A nanobody against a DUF2541 family protein

An aspartate on one of the target's strands was the most distinctive residue of this site, ringed by serines from the nanobody's CDR2. The target was a DUF2541 family protein from a Lentisphaerota bacterium, possibly a single domain of it.

Target sequence: MKKWAWALLIVLLGAAVAMGGKKKDRWEALTELSAGKDAKEVAVNRSIRMVQIECLDGSVIINTLVVREGGAKDALTVGRRFNAGDKQDLDLGRVRNVTGLRISDGGRGRYRVSTK

Starting nanobody: QVQLVESGGGLVQAGGSLRLSCAASGYNLNNVAVGWFRQAPGKEREGVAAMSSSGSITLYADSVKGRFTISRDKGKNTVYLQMDSLKPEDTATYYCAALEGFGTDGEVEHWGQGTQVTVSS

Here is the predicted structure of the unmutated complex.
């Protein structure tokens, strides 16, 4: 019974007008992942303000996301199903020295994680 | 024994506003991830708004962006959802959710019982 804890969330945050600097606004692809059973740990090790998740094919559920700054964590319940082409921008609220991301996912699909 | 209790739901005309509250007992909502989910009849439960454990990250469903605002009052151990410009499509049972950490399986740890929001046209 408690396994059915969450549902889809469609969220758009931080997609507002970025300053139009060509080099400053470029998304940098970090990795591509296949959604599945186990949470993913993704190394970042850079200063970023924004994270984007984009579903590339299939259907992906993103349950939770944890932003790591060394030993510190900032956890978030996402609870969203993504179909191919769907994107989620995440504004971290400030520039952070992010060491990694932990992503709990599900479904059958692939997604790209990008930062800027 | 942890309880999350939602309140503030009801019947409202389209274009109106409601403020939902989620009060916790036996559990400290400070410094945990919190969120609001909703479920309409015949549909999957979907996330509506979320605030990260630090409070510095917020996310909203595309369908409610710009109309709904999540907030937290740490002194009252309460999470709020301000819902403005309500539409009939917002009709659902709304649930408060909390996740203390990512240590187990990354699923929501605590759910409220739900409060009904009905938006008439």
């Amino acid at each position: 019974m408690k396994k059915w804890a969450w549902a889809l969330l469609i969220v758009l945050l931080g997609a507002a007008v970025a300053m139009g600097g060509k080099k400053k606004d470029r998304w940098e692809a970090l990795t591509e992942l296949s959604a599945g059973k186990d949470a993913k740990e993704v190394a970042v090790n850079r200063s970023i303000r924004m994270v984007q998740i984009e579903c590339l094919d299939g259907s992906v559920i993103i349950n939770t996301l944890v932003v790591r700054e060394g030993g510190a964590k900032d956890a978030l319940t996402v609870g969203r199903r993504f179909n191919a082409g769907d994107k989620q921008d995440l504004d971290l609220g400030r520039v952070r020295n992010v060491t990694g991301l932990r992503i709990s996912d599900g479904g059958r699909g692939r997604y790209r994680v990008s930062t800027k | 024994q942890v309880q999350l209790v939602e309140s503030g739901g009801g019947l409202v005309q389209a274009g109106g506003s409601l403020r939902l509250s989620c009060a916790a007992s036996g559990y400290n909502l400070n410094n945990v991830a919190v969120g609001w989910f909703r479920q309409a009849p015949g549909k999957e439960r979907e996330g509506v708004a979320a605030m990260s454990s630090s409070g510095s990250i917020t996310l909203y469903a595309d369908s409610v962006k710009g109309r709904f605002t999540i907030s937290r009052d740490k002194g009252k151990n309460t999470v709020y959802l301000q819902m403005d410009s309500l539409k009939p499509e917002d009709t659902a049972t709304y649930y408060c959710a909390a996740l203390e950490g990512f240590g187990t399986d990354g699923e929501v740890e605590h759910w409220g019982q739900g409060t009904q929001v009905t938006v008439s046209s």

The structures were modeled, not measured, so every effect on binding described here is a prediction. Numbering runs sequentially along each chain and follows no antibody scheme.

That aspartate, D74, took hydrogen bonds from binder S52, S53, S54 and S56. Beside it, binder I57 and L59 covered a hydrophobic patch around target L76 and L90. From CDR3, L99 met target T64 and T77, and F102 met target V66, while framework E44 formed a salt bridge with target R81. Each candidate was built on the best design so far, the parent, and compared with it.

With L59V/G106M, the interface was predicted to be much less stable. Binder L59 had lain across target L76, V78, Q88 and L90, while G106 in CDR3 only grazed target N63, T64 and S104. The candidate had no reliable placement. Valine may have fallen short of the patch, or methionine may have crowded the CDR3 contact.

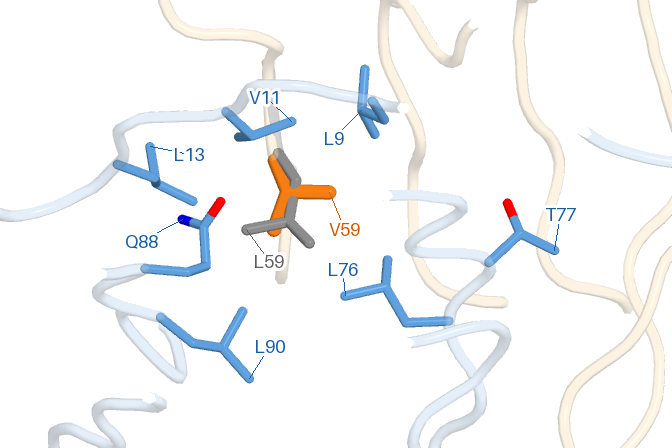
L59V laid onto the parent's pose near target L76, Q88 and L90, with the old side chain gray, the new one orange and target residues blue. Here and below, any dashes link polar atoms that lie close in one sampled model; the text goes by what most predictions agree on, which may be fewer bonds.

For S54T/I57L, predicted affinity fell far below the parent's. Binder S54 had hydrogen-bonded to target D74, and I57 had nestled among target L76, L90, L92 and R96. Both swaps were conservative, yet the model found no convincing pose.

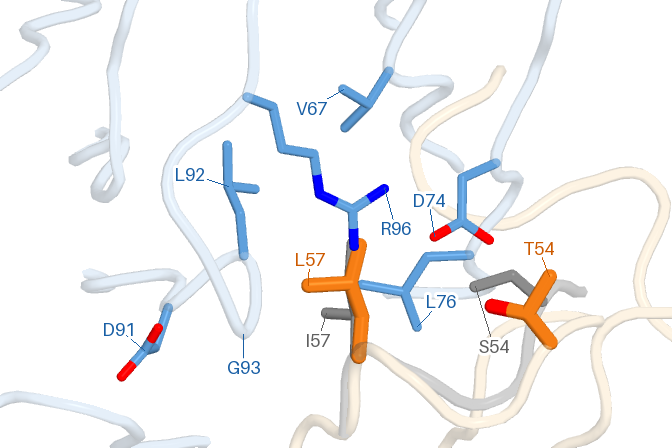
S54T/I57L laid onto the parent's pose, with target D74, L76, L92 and R96.

S54T alone roughly matched the parent in predicted binding. Threonine kept the backbone and hydroxyl bonds to target D74 and added some packing against it, to no clear benefit. This pointed to I57L as the likely trouble in the previous pair, perhaps because the patch favors isoleucine's branching. The parent kept its serine.

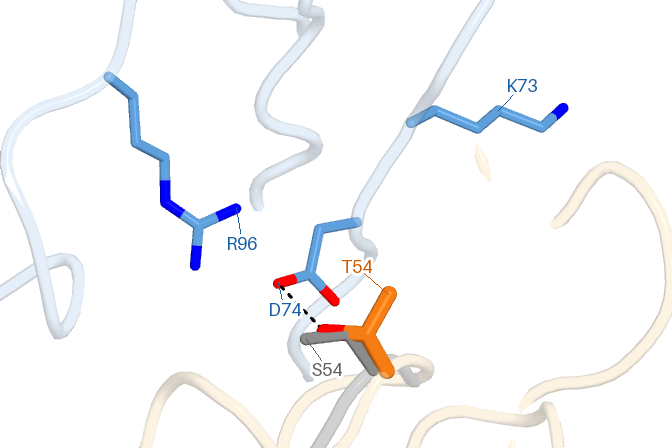
S54T with target K73, D74 and R96.

After F102Y/E107D, the modeled interface was plausibly more stable. The pose shifted, and the binder's aromatic ring moved from target V66 to K73 and A75. Binder D107 brushed target T64 and S104, where the glutamate had made no steady contact. Binder I57 lost target L90 and binder L99 lost target T77, so the contacts did not clearly explain the gain. Both swaps were carried forward.

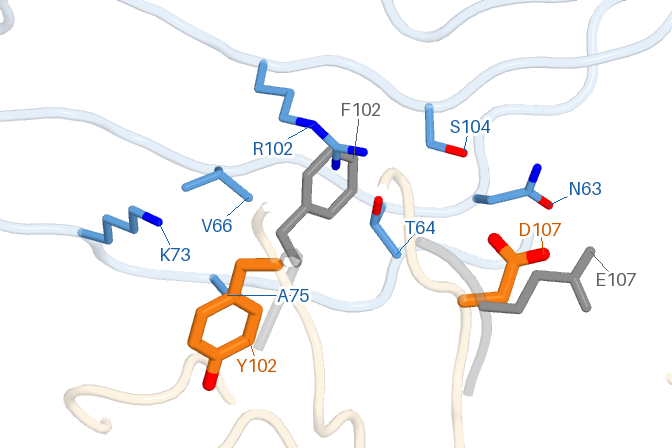
F102Y/E107D with target T64, V66, K73, A75 and S104.

S53P/L99P sharply diminished predicted affinity. Binder S53 had bonded to target D74 and A75 through both hydroxyl and backbone, and L99 had rested against target T64. No dependable pose remained. Proline has neither a hydroxyl nor an amide hydrogen, and it could also have bent either loop.

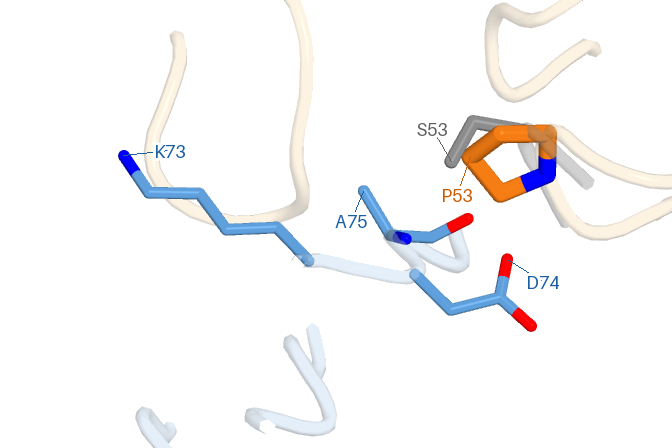
S53P laid onto the parent's pose, with target K73, D74 and A75.

N28T/D105N outperformed the parent in the prediction. Binder position 28, in CDR1, made no steady contact before or after. In CDR3, D105 had only skimmed target R102, whereas N105 formed a backbone hydrogen bond to target S104. Binder F37, A50 and I57 also regained target G79, L76 and L90, respectively. Removing the charge may have let CDR3 settle, though neither swap was tested alone. This candidate became the parent.

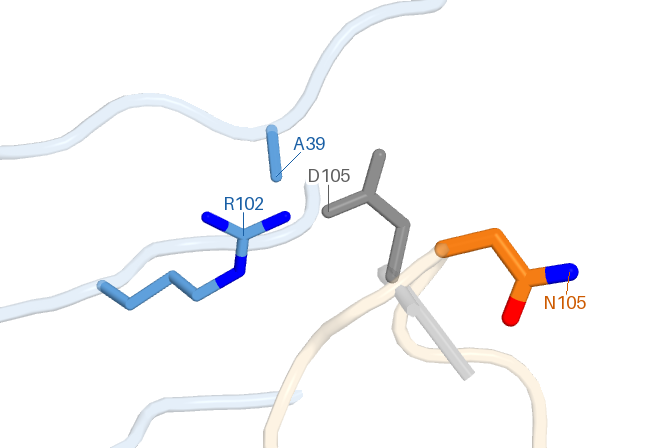
D105N with target A39 and R102.

I57W/Y102N left the predicted interface far less stable. Binder I57 had been fitted among target D74, L76, L90, L92 and R96, with binder Y102 against target K73. The candidate could not be placed with confidence. Tryptophan may have been too large for that niche, and asparagine gave up the ring's broad surface.

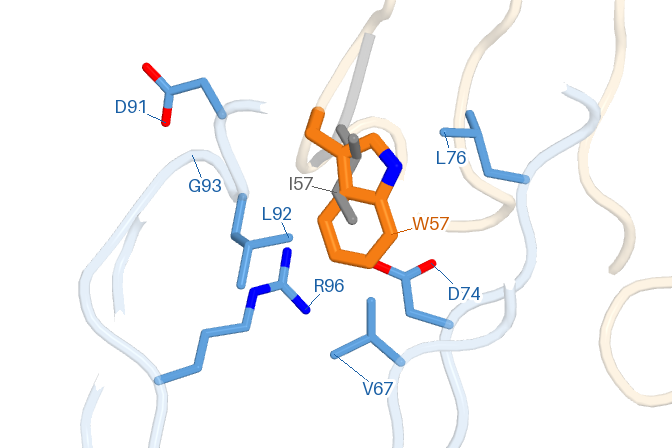
I57W laid onto the parent's pose, with target D74, L76, L92 and R96.

With S52A/L99P, expected affinity dropped steeply. Binder A52 still touched target L76 but lacked the hydroxyl that had bonded to D74, and binder P99 lost leucine's hold on target T64 and T77. The pose shifted, taking binder A33 off target A75 and binder A50 off L76. Either swap could have loosened the fit.

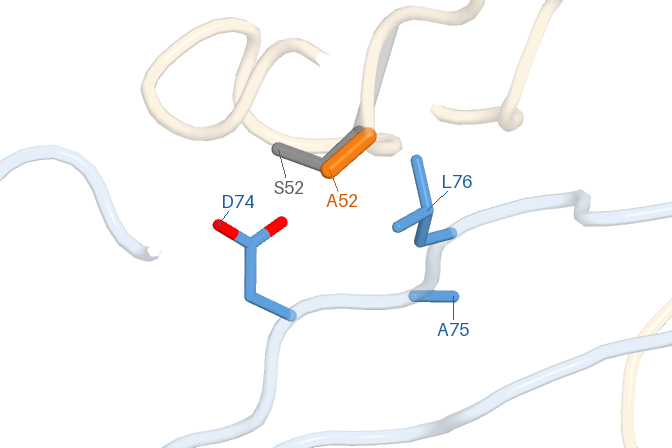
S52A with target D74, A75 and L76.

I57D/G106W badly underperformed the parent in the model and gave no trustworthy pose. Aspartate at binder position 57 would put a charge against the target's leucines and close to its acidic D74. Binder G106 had made a backbone hydrogen bond to target T64, an approach that may have left no room for tryptophan.

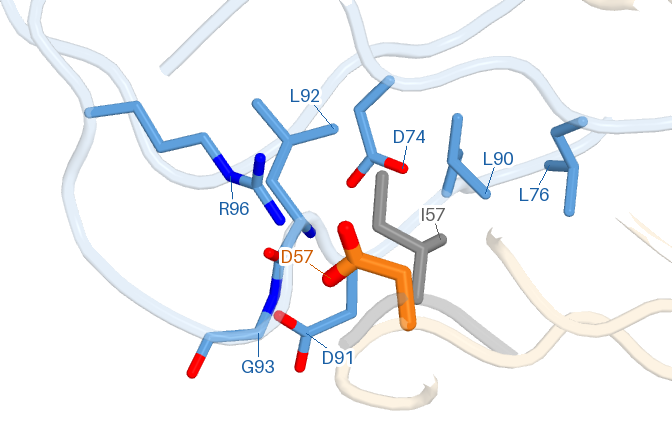
I57D laid onto the parent's pose, with target D74, L76, L90 and L92.

The interface after G35S/S52P was modeled as much less stable, with no settled placement. Binder G35 in CDR1 had just reached target T77, so even a serine might have crowded it. Proline at binder position 52 removed the hydroxyl that bonded to target D74 and may have distorted CDR2.

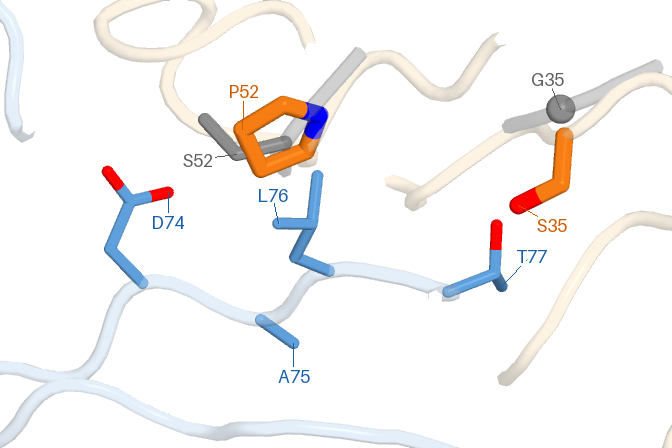
G35S/S52P laid onto the parent's pose, with target D74, L76 and T77.

S52Y on its own cut predicted affinity drastically. Binder S52 had bonded to target D74 while tucked against L76, and with tyrosine there the model produced no credible complex. Tyrosine has a hydroxyl too, but at the end of a large ring, so the position probably needed small size as well.

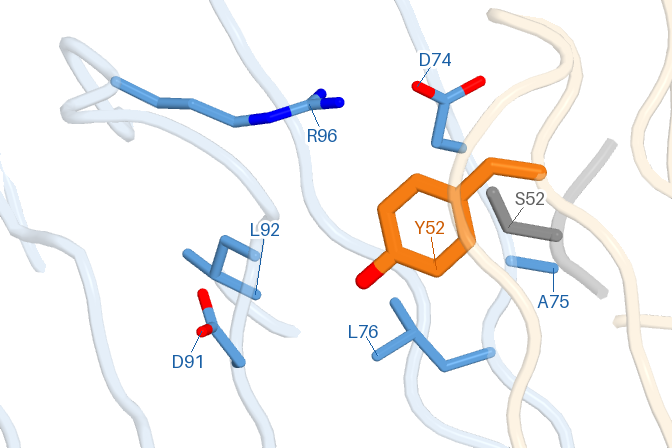
S52Y with target D74, A75, L76 and R96.

S52N/N105L also stood far below the parent in predicted binding, without a reliable pose. Asparagine can donate hydrogen bonds but may have been too long for binder S52's place by target D74 and L76. Binder N105 had bonded to target S104 through its backbone, which leucine could in principle do, although it would bring a greasy side chain to a polar spot.

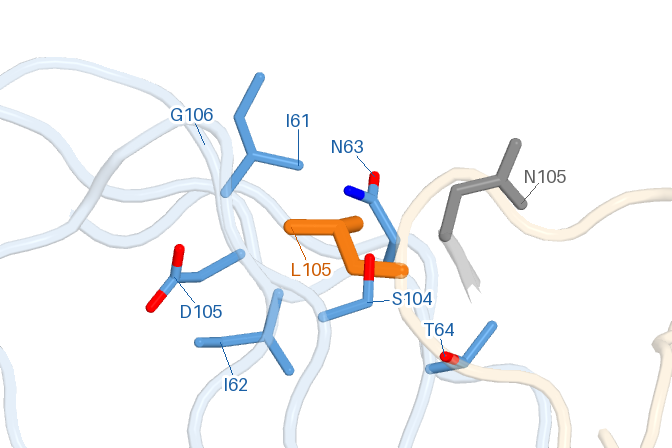
N105L laid onto the parent's pose, with target N63, T64 and S104.

With S53Y/S56D, the computed interface was greatly destabilized. Binder S53 had bonded to target D74 and A75, and binder S56 to target D74 and R96. No convincing placement survived. The ring may have obstructed the close backbone approach, and the new carboxylate, however suited to R96, would likely repel D74.

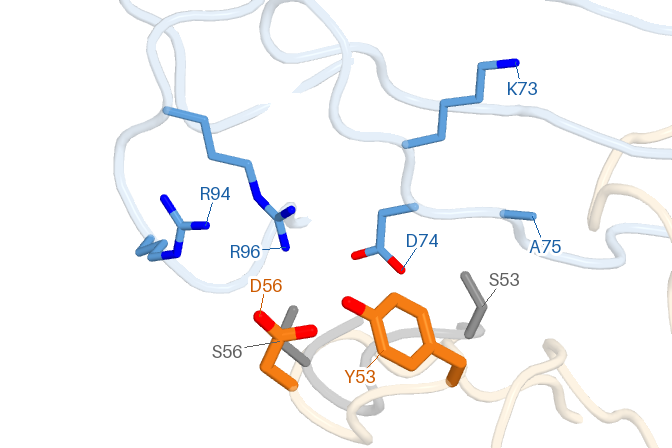
S53Y/S56D laid onto the parent's pose, with target D74, A75 and R96.

E109H improved predicted affinity over the parent. The binder's glutamate, in CDR3, had made no steady contact, whereas histidine both hydrogen-bonded to target T77 and leaned against it. A polar ring plausibly suits threonine, which offers a hydroxyl and a methyl. Binder Y102 also gained target V66 and R102, and binder T104 paired backbones with target A39, though binder A50 lost target L76. The swap was carried forward.

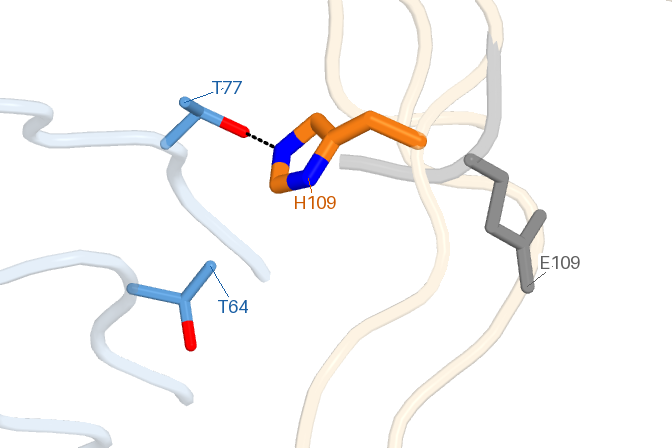
E109H with target T64 and T77.

A33W/H109L was predicted to underperform the parent by a wide margin. Binder A33 in CDR1 had sat close against target A75 and L76, probably leaving little space for tryptophan, and leucine could not reproduce binder H109's hydrogen bond to target T77. The model gave no dependable pose.

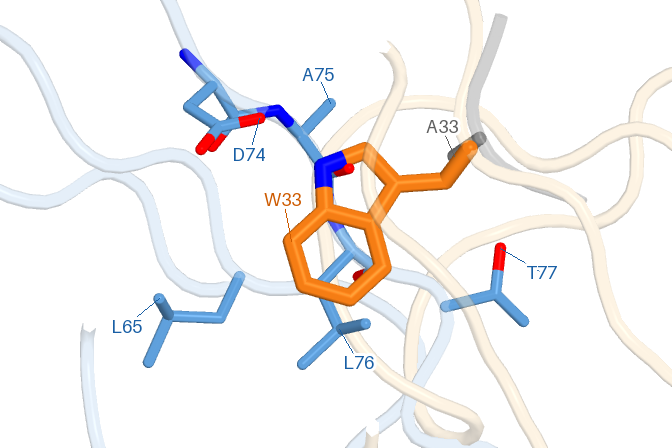
A33W laid onto the parent's pose, with target A75, L76 and T77.

After A33S/L99I, the interface was plausibly far less stable in the model. Locally it looked richer: binder S33 gave up target A75 but kept L76 and hydrogen-bonded to T77, and binder I99 reached T77 as well as T64. Elsewhere, binder Y102 lost target R102, binder T104 lost its pairing with target A39, and binder D107 lost its bond to target S104. The new contacts may have come at the cost of CDR3's seating.

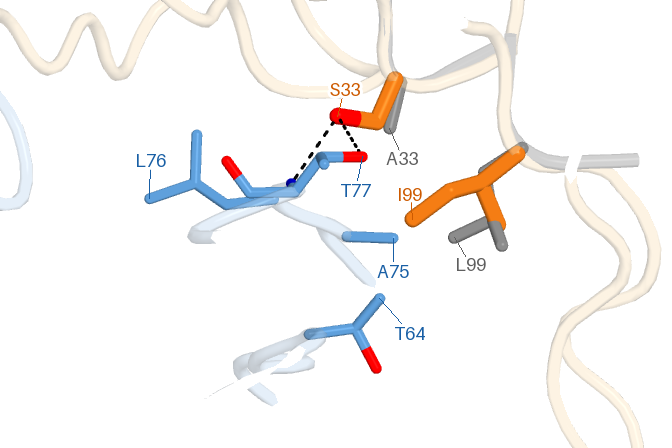
A33S/L99I with target T64, A75, L76 and T77.

For S53A/D107E, predicted affinity was diminished. Binder A53 kept the backbone bonds to target D74 and A75 but lost those made by the hydroxyl. Binder E107 retained what D107 had by then acquired, hydrogen bonds to target T64 and S104 and a salt bridge with target R102. Binder Y102 picked up target K73, while the pairing of binder T104 with target A39 disappeared. The missing hydroxyl was a plausible cause, but the longer acid could also have nudged CDR3.

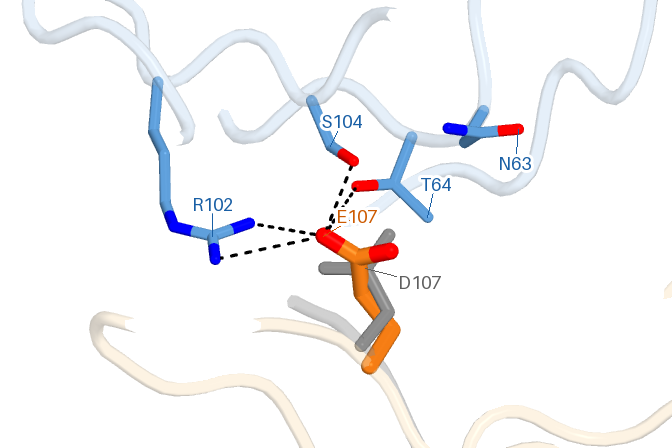
D107E with target N63, T64, R102 and S104.

A33S/S53P fell far short of the parent in predicted binding and could not be reliably placed. Binder A33 had touched target A75 and L76, next to where binder S53 bonded to target D74 and A75. Proline would break much of that bonding, but each swap had already appeared in another poor pair, so neither could be singled out.

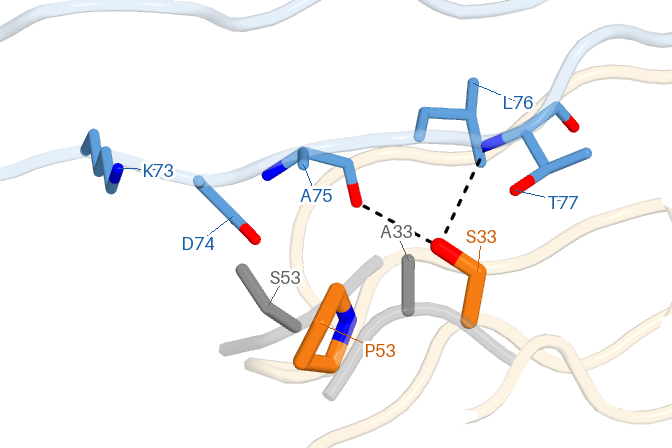
A33S/S53P laid onto the parent's pose, with target D74, A75, L76 and T77.

The best design was therefore the one reached with E109H, carrying N28T/F102Y/D105N/E107D/E109H. It had a confidently modeled interface and was predicted to bind far better than the starting nanobody.

Final nanobody: QVQLVESGGGLVQAGGSLRLSCAASGYTLNNVAVGWFRQAPGKEREGVAAMSSSGSITLYADSVKGRFTISRDKGKNTVYLQMDSLKPEDTATYYCAALEGYGTNGDVHHWGQGTQVTVSS

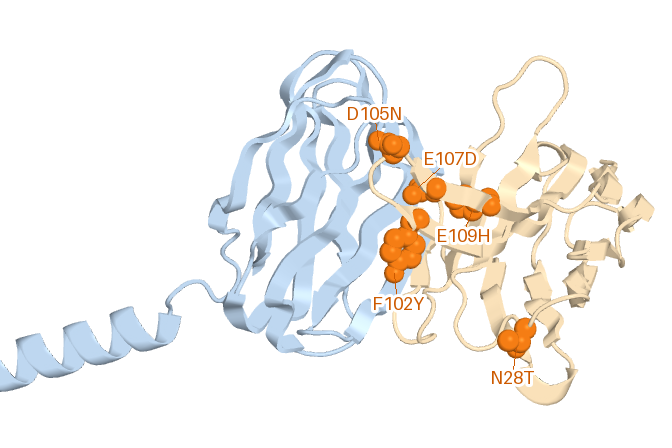
The whole final complex, with the target pale blue, the binder pale orange and the side chains that differ from the start as orange spheres.

The predictions favored small hydroxyl side chains around target D74: serine at binder positions 52, 53 and 56, and serine or threonine at 54. They favored keeping binder I57 and L59 over the patch around target L76 and L90, A33 against target A75 and L76, and L99 against target T64. Binder F37 by target T77 and G79, and the salt bridge from binder E44 to target R81, completed that surface.

The predicted gains all involved CDR3. The favored arrangement had binder Y102 against target V66, A75 and R102, binder D107 engaging target T64, R102 and S104, and binder H109 on target T77, the only gain traced to a single swap. The predictions disfavored prolines in the contacting loops, acids near target D74, and bulk at binder positions 33, 52, 53, 57 and 106. Of those warnings, only tyrosine at 52 was tested alone, and the rest are inferences from paired swaps.